The target is a metalloregulator ArsR/SmtB family transcription factor from Gammaproteobacteria.

Target sequence: MFDPILLYKALSEQTRLKSLLLMQKQGELCVCDLMEALNLSQPKVSRHLAELRKHGLVLDERRGKWVYYRINPALPAWVKQVLEITLDHNWSLVEHELQIIKGKSCSNEVNK

Starting minibinder sequence: GKLSEEEVKEIAREILEESREEIKKILGLSEDELADKAWEVVKKRLPKEAAGYSNFIIEYLTGDLFPEFLEKLRAEQ

Structure prediction before any mutation:
């Protein structure tokens, strides 16, 4: 069970909302991709991602020098649907950021 | 050769504590600016063997250490 007040408080901040919508579209993102897309320093992005992680909205994974983030797959369906509907009806909030992410990767790891 | 995750976490805790007096001076900043400035202060103490772990250390500091650390410093004011 997920507290809806907690969800909507998390979504009410621009960095956290955009990060979640970007992850919703892309699946998984390196913190470096979020830094580039949002034009924010790592400490600023990481603070907001930590808030999302604390409340169970995202999971993180260290891979080499970088940390990767994804939406928590164990979230209730209604929470995932809120994120899906928000993205579908508000694409313009993150369209520019998605182009930045598609154009490059900040990670130095080799893809397989 | 490489540091374990726990060794990196211990380094992060040590350099944060060593930076407490400098961080006290910037507690009035907004939370976002405080995150930036606190990292600038702390990274000056990053030892050579941890140089390649800065991204992990930033994540650990901002996610796990800062909330309680900053709350304690503010209470001392």
């Amino acid at each position: 069970m997920f507290d809806p007040i907690l969800l909507y408080k998390a979504l009410s901040e621009q960095t956290r909302l955009k990060s979640l919508l970007l992850m919703q579209k892309q699946g998984e993102l390196c913190v470096c991709d979020l830094m580039e897309a949002l034009n924010l320093s790592q400490p600023k992005v990481s603070r907001h991602l930590a808030e999302l992680r604390k409340h169970g909205l995202v999971l993180d994974e260290r891979r080499g020098k970088w940390v990767y983030y994804r939406i928590n797959p164990a979230l209730p369906a209604w929470v995932k649907q809120v994120l899906e509907i928000t993205l579908d009806h508000n694409w313009s909030l993150v369209e520019h950021e998605l182009q930045i992410i598609k154009g490059k990767s900040c990670s130095n790891e080799v893809n397989k | 050769g490489k540091l374990s995750e726990e060794e990196v976490k211990e380094i992060a805790r040590e350099i944060l504590e060593e930076s407490r007096e400098e961080i006290k001076k910037i507690l009035g900043l907004s939370e976002d600016e405080l995150a930036d400035k606190a990292w600038e202060v702390v990274k000056k103490r990053l030892p050579k063997e941890a140089a390649g772990y800065s991204n992990f250390i930033i994540e650990y500091l901002t996610g796990d250490l800062f909330p309680e650390f900053l709350e304690k410093l503010r209470a001392e004011q």

All structures and outcomes here are computed predictions, plausible but unconfirmed by measurement.

## Candidate 1

Binder Tyr60, in helix 3, makes no lasting target contact. Is Y60M predicted to weaken binding?

Result: No, it strengthens predicted binding, and this candidate becomes the current lead. Met60 also makes no lasting contact. Binder Asp64 loses its salt bridge to target Arg53, and binder Asp32 comes near the like-charged target Glu13, so the contacts do not explain the gain.

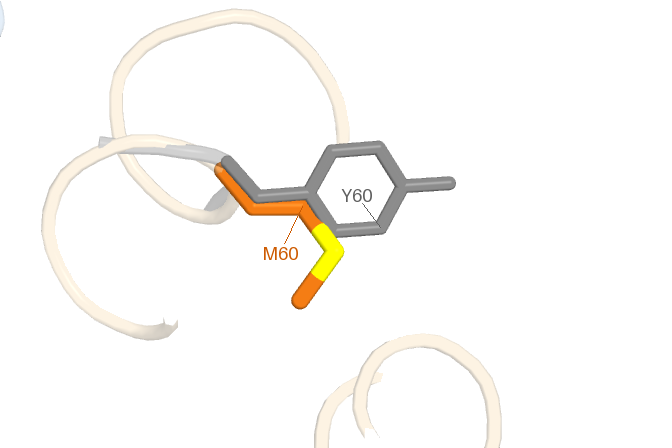
Y60M, with the old side chain gray and the new one orange; target residues, blue in other close-ups, are too distant to appear. Each close-up shows one of several predicted models, with close polar atoms joined by dashes; a bond that most other predictions lack is treated as absent in the text.

## Candidate 2

Binder Asp36, in helix 2, hydrogen-bonds to target Ser41 and lies against target Lys44, forming a salt bridge. Weaker or stronger in the model: the binder with D36L?

Result: Much weaker. Leu36 only grazes target Ser41 and Pro43. Leucine can neither hydrogen-bond through its side chain nor pair with a charge, and a new salt bridge from binder Asp32 to target Lys44 apparently cannot compensate.

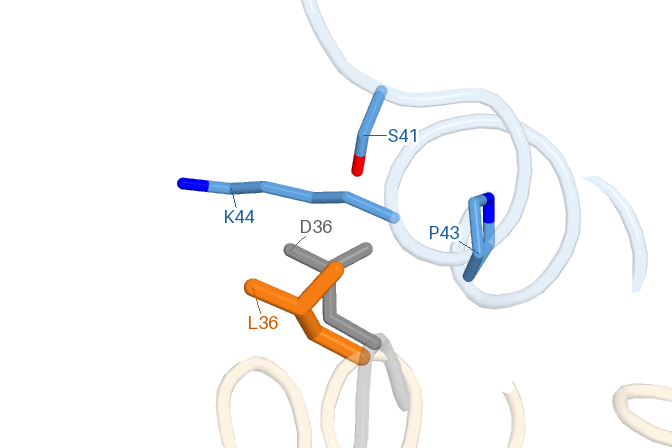
D36L beside target Ser41, Pro43 and Lys44.

## Candidate 3

Binder Ile58, in helix 3, rests against target Gln42 and Pro43. Statement: I58H would impair predicted recognition of the target. True?

Result: True, and severely. The model finds no reliable placement for the binder. A flat, polar histidine ring is probably a poor substitute for branched hydrocarbon against this patch.

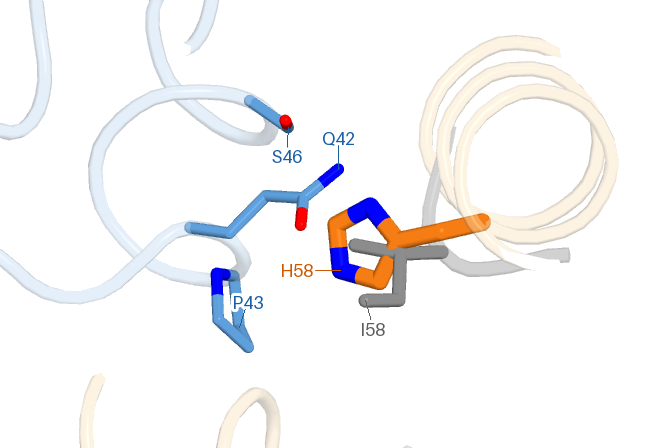
I58H with target Gln42, Pro43 and Ser46.

## Candidate 4

Binder Asn55, in helix 3, hydrogen-bonds to the backbone of target Lys65 and touches target Trp66. Where is the N55R variant predicted to land relative to the current lead?

Result: Far below it. No dependable binding arrangement emerges. Arginine may be too long for this site, and its positive charge may be unwelcome near target Lys65.

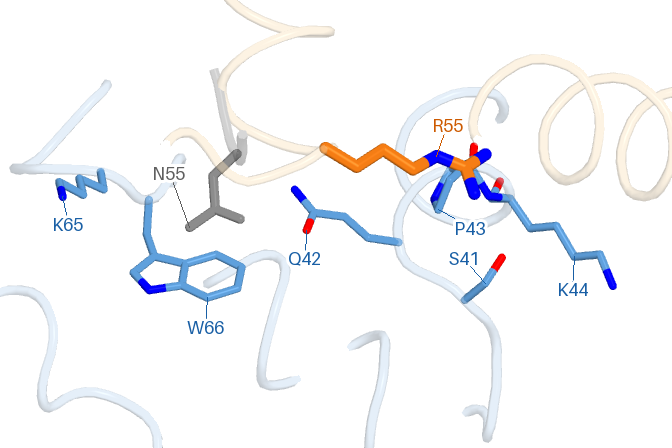
N55R overlaid on the current lead's pose, with target residues including Gln42, Lys65 and Trp66.

## Candidate 5

Binder Glu31, in helix 2, leans on target Arg47. Does E31N weaken modelled binding?

Result: Yes, it does. Asn31 still touches target Arg47, so no lost contact explains the drop. Glutamate's negative charge may attract the arginine even without a salt bridge.

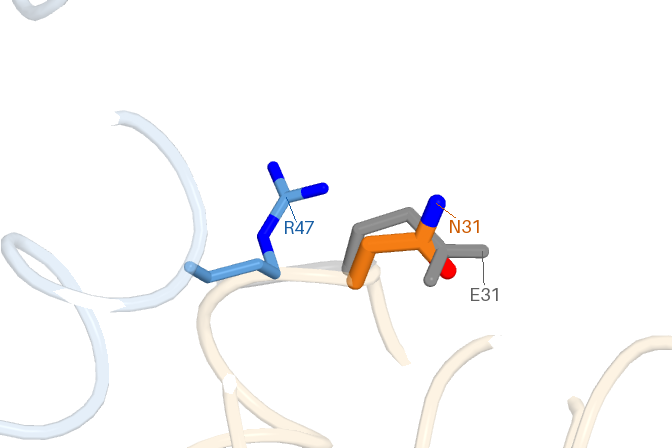
E31N next to target Arg47.

## Candidate 6

In binder helix 3, Ile58 contacts target Gln42 and Pro43, while Gly63 just brushes target Ala50 and Arg53. Weaker or stronger, as predicted: the binder with I58Y and G63F?

Result: Much weaker. The binder cannot be placed with confidence. The bulky aromatic rings may crowd the helix away from the target, though neither swap can be blamed alone.

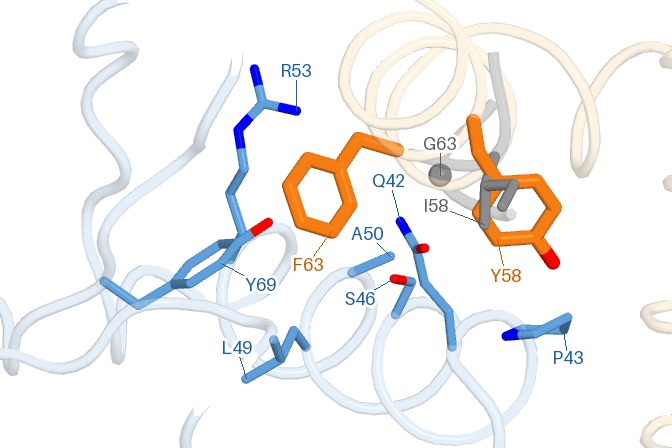
I58Y and G63F among target residues including Gln42, Pro43, Ala50 and Arg53.

## Candidate 7

Binder Asp36 has its hydrogen bond to target Ser41 and salt bridge to target Lys44. Statement: D36S would impair recognition in the model. True?

Result: True, predicted recognition suffers greatly, and the binder's position becomes uncertain. Serine is polar but short and neutral. Together with D36L, this suggests that the site needs aspartate's charge and reach.

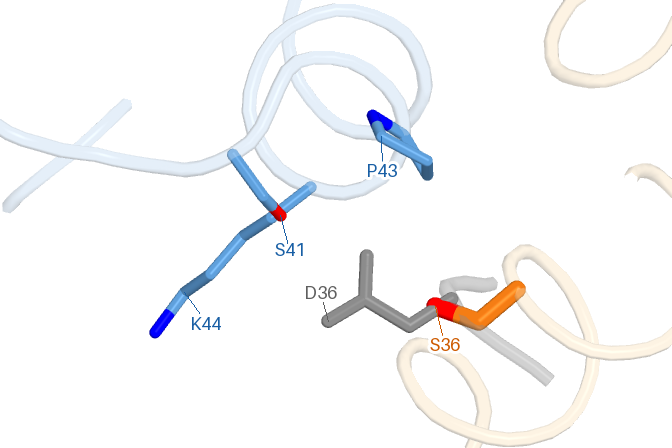
D36S with target Ser41, Pro43 and Lys44.

## Candidate 8

Binder Glu59, in helix 3, hydrogen-bonds to target Ser46 and Tyr69 and sits against target Val67 and Tyr69. Binder Leu3 (loop) and Ala12 (helix 1) have no regular target partner. Where does the model put the L3I, A12V and E59V variant relative to the current lead?

Result: Above it, and all three swaps carry forward. Val59 keeps only the contact with target Val67, while Ile3 and Val12 stay out of the interface. Valine may suit that hydrophobic neighbor and avoid the cost of burying a charge, but the other swaps could contribute through the binder's fold.

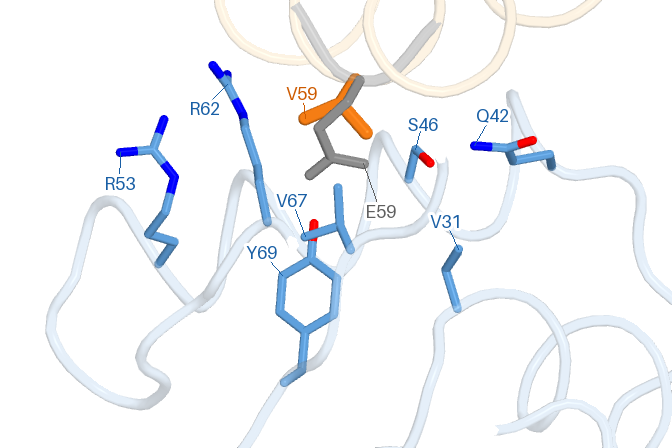
E59V amid target residues including Ser46, Val67 and Tyr69.

## Candidate 9

Binder Asp36 engages target Ser41 and Lys44. Binder Asn55 now hydrogen-bonds through its own backbone to target Gln42 and touches target Trp66. Are D36L and N55D together expected to weaken binding?

Result: Yes, greatly. Leu36 meets target Pro43 and Lys44 without the polar bonds, and Asp55 scarcely reaches target Gln42. The binder shifts: its Glu31 forms a salt bridge with target Arg47 and its Ser54 bonds to the backbone of target Lys65, but its Phe56 leaves target Arg62. D36L was harmful alone, so it probably accounts for at least part of the loss.

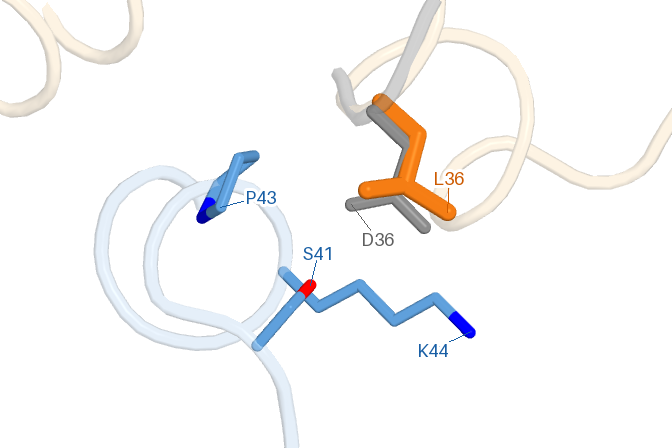
D36L in this candidate, near target Ser41, Pro43 and Lys44.

## Candidate 10

Along binder helix 3, Asn55 contacts target Gln42 and Trp66, Ile58 meets target Gln42 and Pro43, and Thr62 nestles against target Pro43, Ser46 and Arg47. Weaker or stronger in the model: the binder with N55L, I58K and T62W?

Result: Far weaker. Leu55 touches target Val31 and Trp66, Lys58 keeps only target Gln42, and Trp62 lies on target Gln42 and Pro43. The binder moves, and despite new contacts elsewhere, its Asp32 loses target Lys44 and His48. The combined bulk plausibly disturbs the fit of both helices 2 and 3.

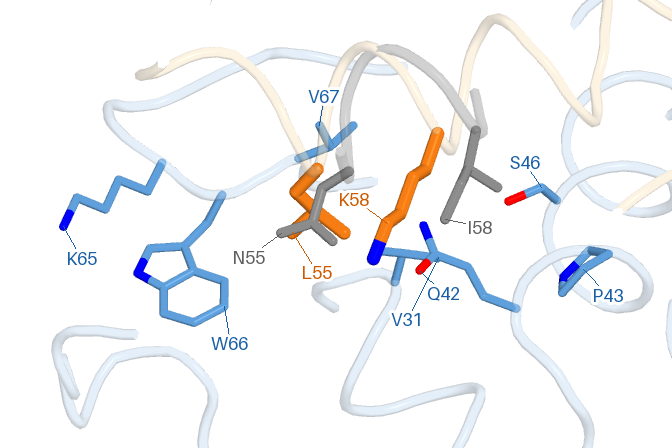
N55L and I58K with target residues including Val31, Gln42, Pro43 and Trp66.

## Candidate 11

Binder Glu5 (helix 1) and Glu33 (helix 2) form salt bridges with target Arg62 and Lys44, respectively; binder Ile3 has no consistent partner. Statement: I3L, E5D and E33D would impair predicted recognition. True?

Result: Not true; predicted recognition stays about steady, and the current lead is kept. Asp5 preserves its bridge, while the shortened Asp33 hardly reaches target Lys44. The bridge from position 33 therefore seems dispensable.

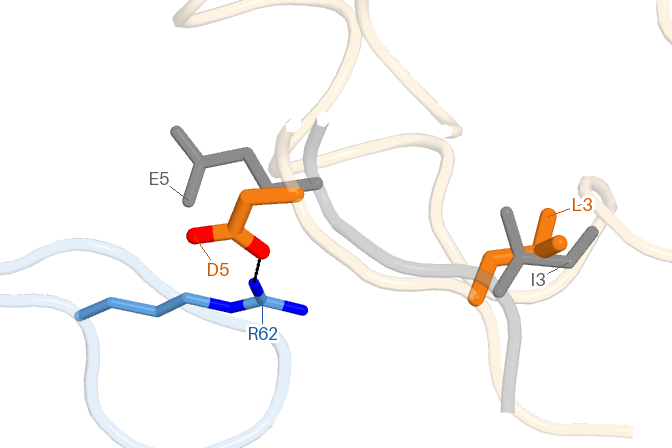
E5D and I3L, with target Arg62.

## Candidate 12

Binder Asp32, in helix 2, forms a salt bridge with target Arg47, hydrogen-bonds to target His48, touches target Lys44 and sits near the like-charged target Glu13. Binder Glu5 pairs with target Arg62. Where is the E5D and D32P variant expected to land relative to the current lead?

Result: Below it. Asp5 keeps its bridge, but Pro32 retains only target Lys44. Binder Thr62 gains a backbone hydrogen bond to target Arg47. Since E5D appeared tolerated in candidate 11, proline is the likelier cause: it removes polar bonds and may strain the helix.

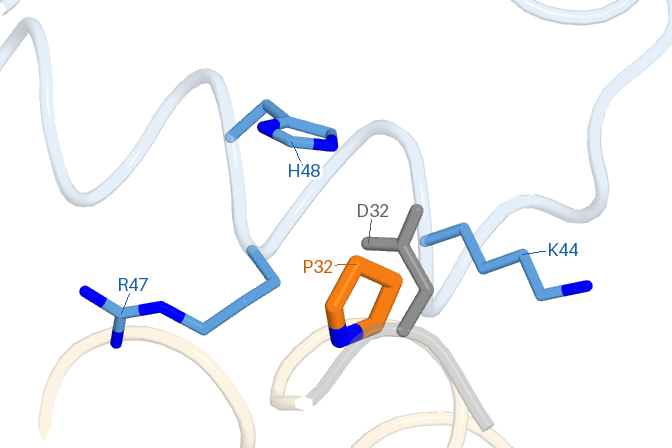
D32P beside target Lys44, Arg47 and His48.

## Candidate 13

Binder Ala38, in helix 2, makes no sustained target contact. Does A38M weaken predicted binding?

Result: Yes, it does. Met38 makes none either, so the contacts offer no explanation. The larger side chain might disturb the binder's internal packing.

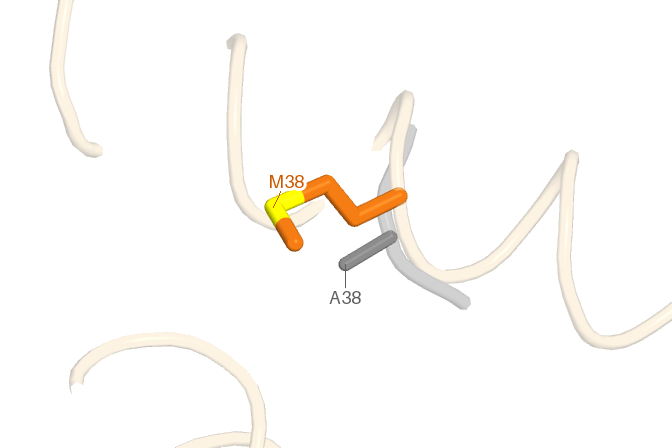
A38M, with no target residue near enough to show.

## Candidate 14

Binder Gly52, in a loop, skims target Lys65. Binder Asn55 touches target Trp66 and bonds through its backbone to target Gln42. Weaker or stronger, as computed: the binder with G52E and N55S?

Result: Stronger, and both swaps join the current lead. Glu52 settles against target Lys65, and Ser55 keeps asparagine's contacts while adding a hydrogen bond to target Gln42. Binder Glu5 loses its bridge to target Arg62. An acid beside lysine and a compact hydroxyl beside glutamine could both help, but their shares cannot be separated.

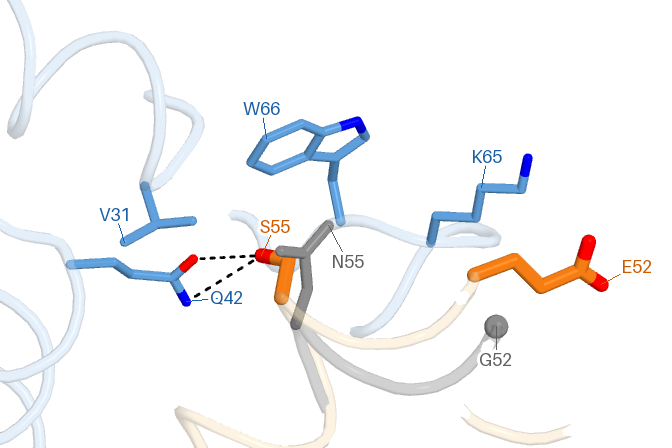
G52E and N55S with target Val31, Gln42, Lys65 and Trp66.

## Candidate 15

Binder Glu31 rests on target Arg47, binder Glu33 pairs with target Lys44, and binder Ser55 hydrogen-bonds to target Gln42 and touches target Trp66. Statement: E31R, E33D and S55D would impair modelled recognition. True?

Result: True, by a wide margin. Arg31 gains a backbone hydrogen bond to target Arg47 but brings positive charges together. Asp55 keeps its neighbors yet loses the hydrogen bonding, while Asp33 holds its bridge. Repulsion and lost hydrogen bonds are both plausible causes.

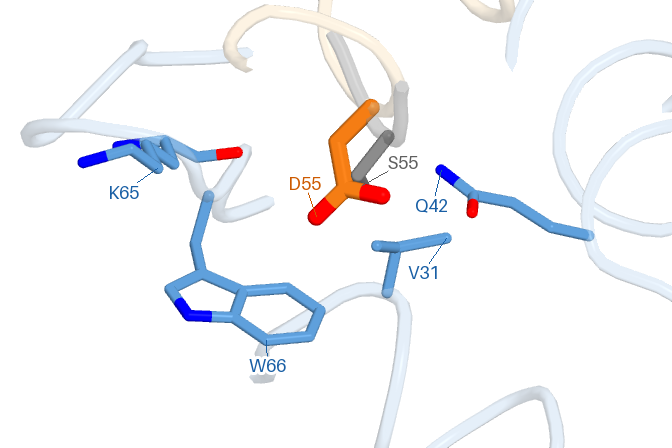
S55D with target Val31, Gln42, Lys65 and Trp66.

## Candidate 16

Binder Glu52 contacts target Lys65, binder Thr62 fits against target Pro43, Ser46 and Arg47, and binder Gly63 lightly meets target Ala50 and Arg53. Where does the model place the E52Y, T62F and G63D variant relative to the current lead?

Result: Far below it. No trustworthy complex is predicted. As in candidate 10, a large ring at position 62 may not fit, although neither candidate tests that alone.

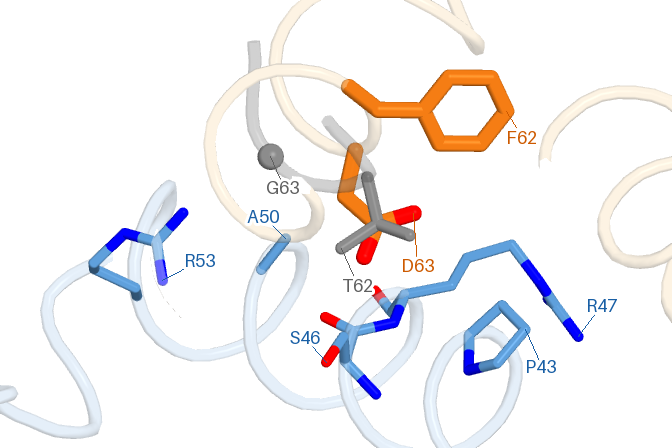
T62F and G63D with target Pro43, Ser46, Arg47, Ala50 and Arg53.

## What this target wants

The best design is candidate 14, which carries L3I, A12V, G52E, N55S, E59V and Y60M. It is predicted to bind far better than the starting design, through a confidently modelled interface.

Final sequence: GKISEEEVKEIVREILEESREEIKKILGLSEDELADKAWEVVKKRLPKEAAEYSSFIIVMLTGDLFPEFLEKLRAEQ

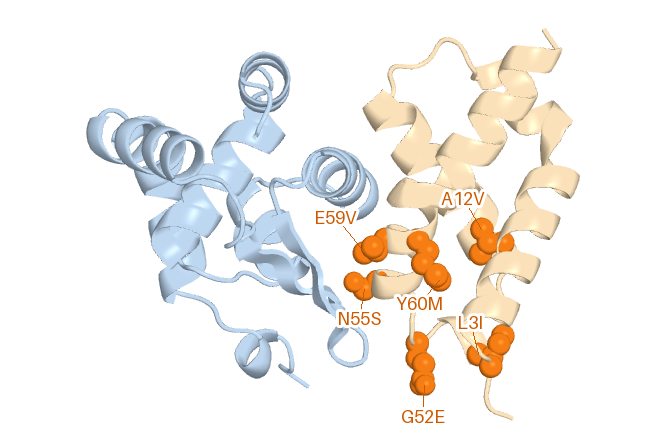
The final complex, with the target pale blue, the binder pale orange and the side chains changed from the start as orange spheres.

The predictions favor acidic side chains on binder helix 2, facing the target's positively charged patch. Binder Asp36 is the clearest case, engaging target Ser41 and Lys44. Binder Asp32 and Glu31 appear to support it around target Arg47, while position 33 seems to accept either acid.

Around target Pro43, the favored design keeps the nonpolar contacts of binder Ala35, Trp39 and Ile58, with a compact Thr62 alongside. It also places a small, polar Ser55 by target Gln42 and Trp66, an acidic Glu52 by target Lys65 and a hydrophobic Val59 by target Val67, though each arrived with other swaps.

The predictions argue against removing the acids at binder positions 31, 32 and 36, putting long or charged residues at 55, or replacing Ile58 with a ring or a charge. Bulky rings at 62 and 63 also look risky, on evidence from combined swaps only. Away from the interface, the model prefers methionine to tyrosine at binder position 60, and alanine to methionine at 38.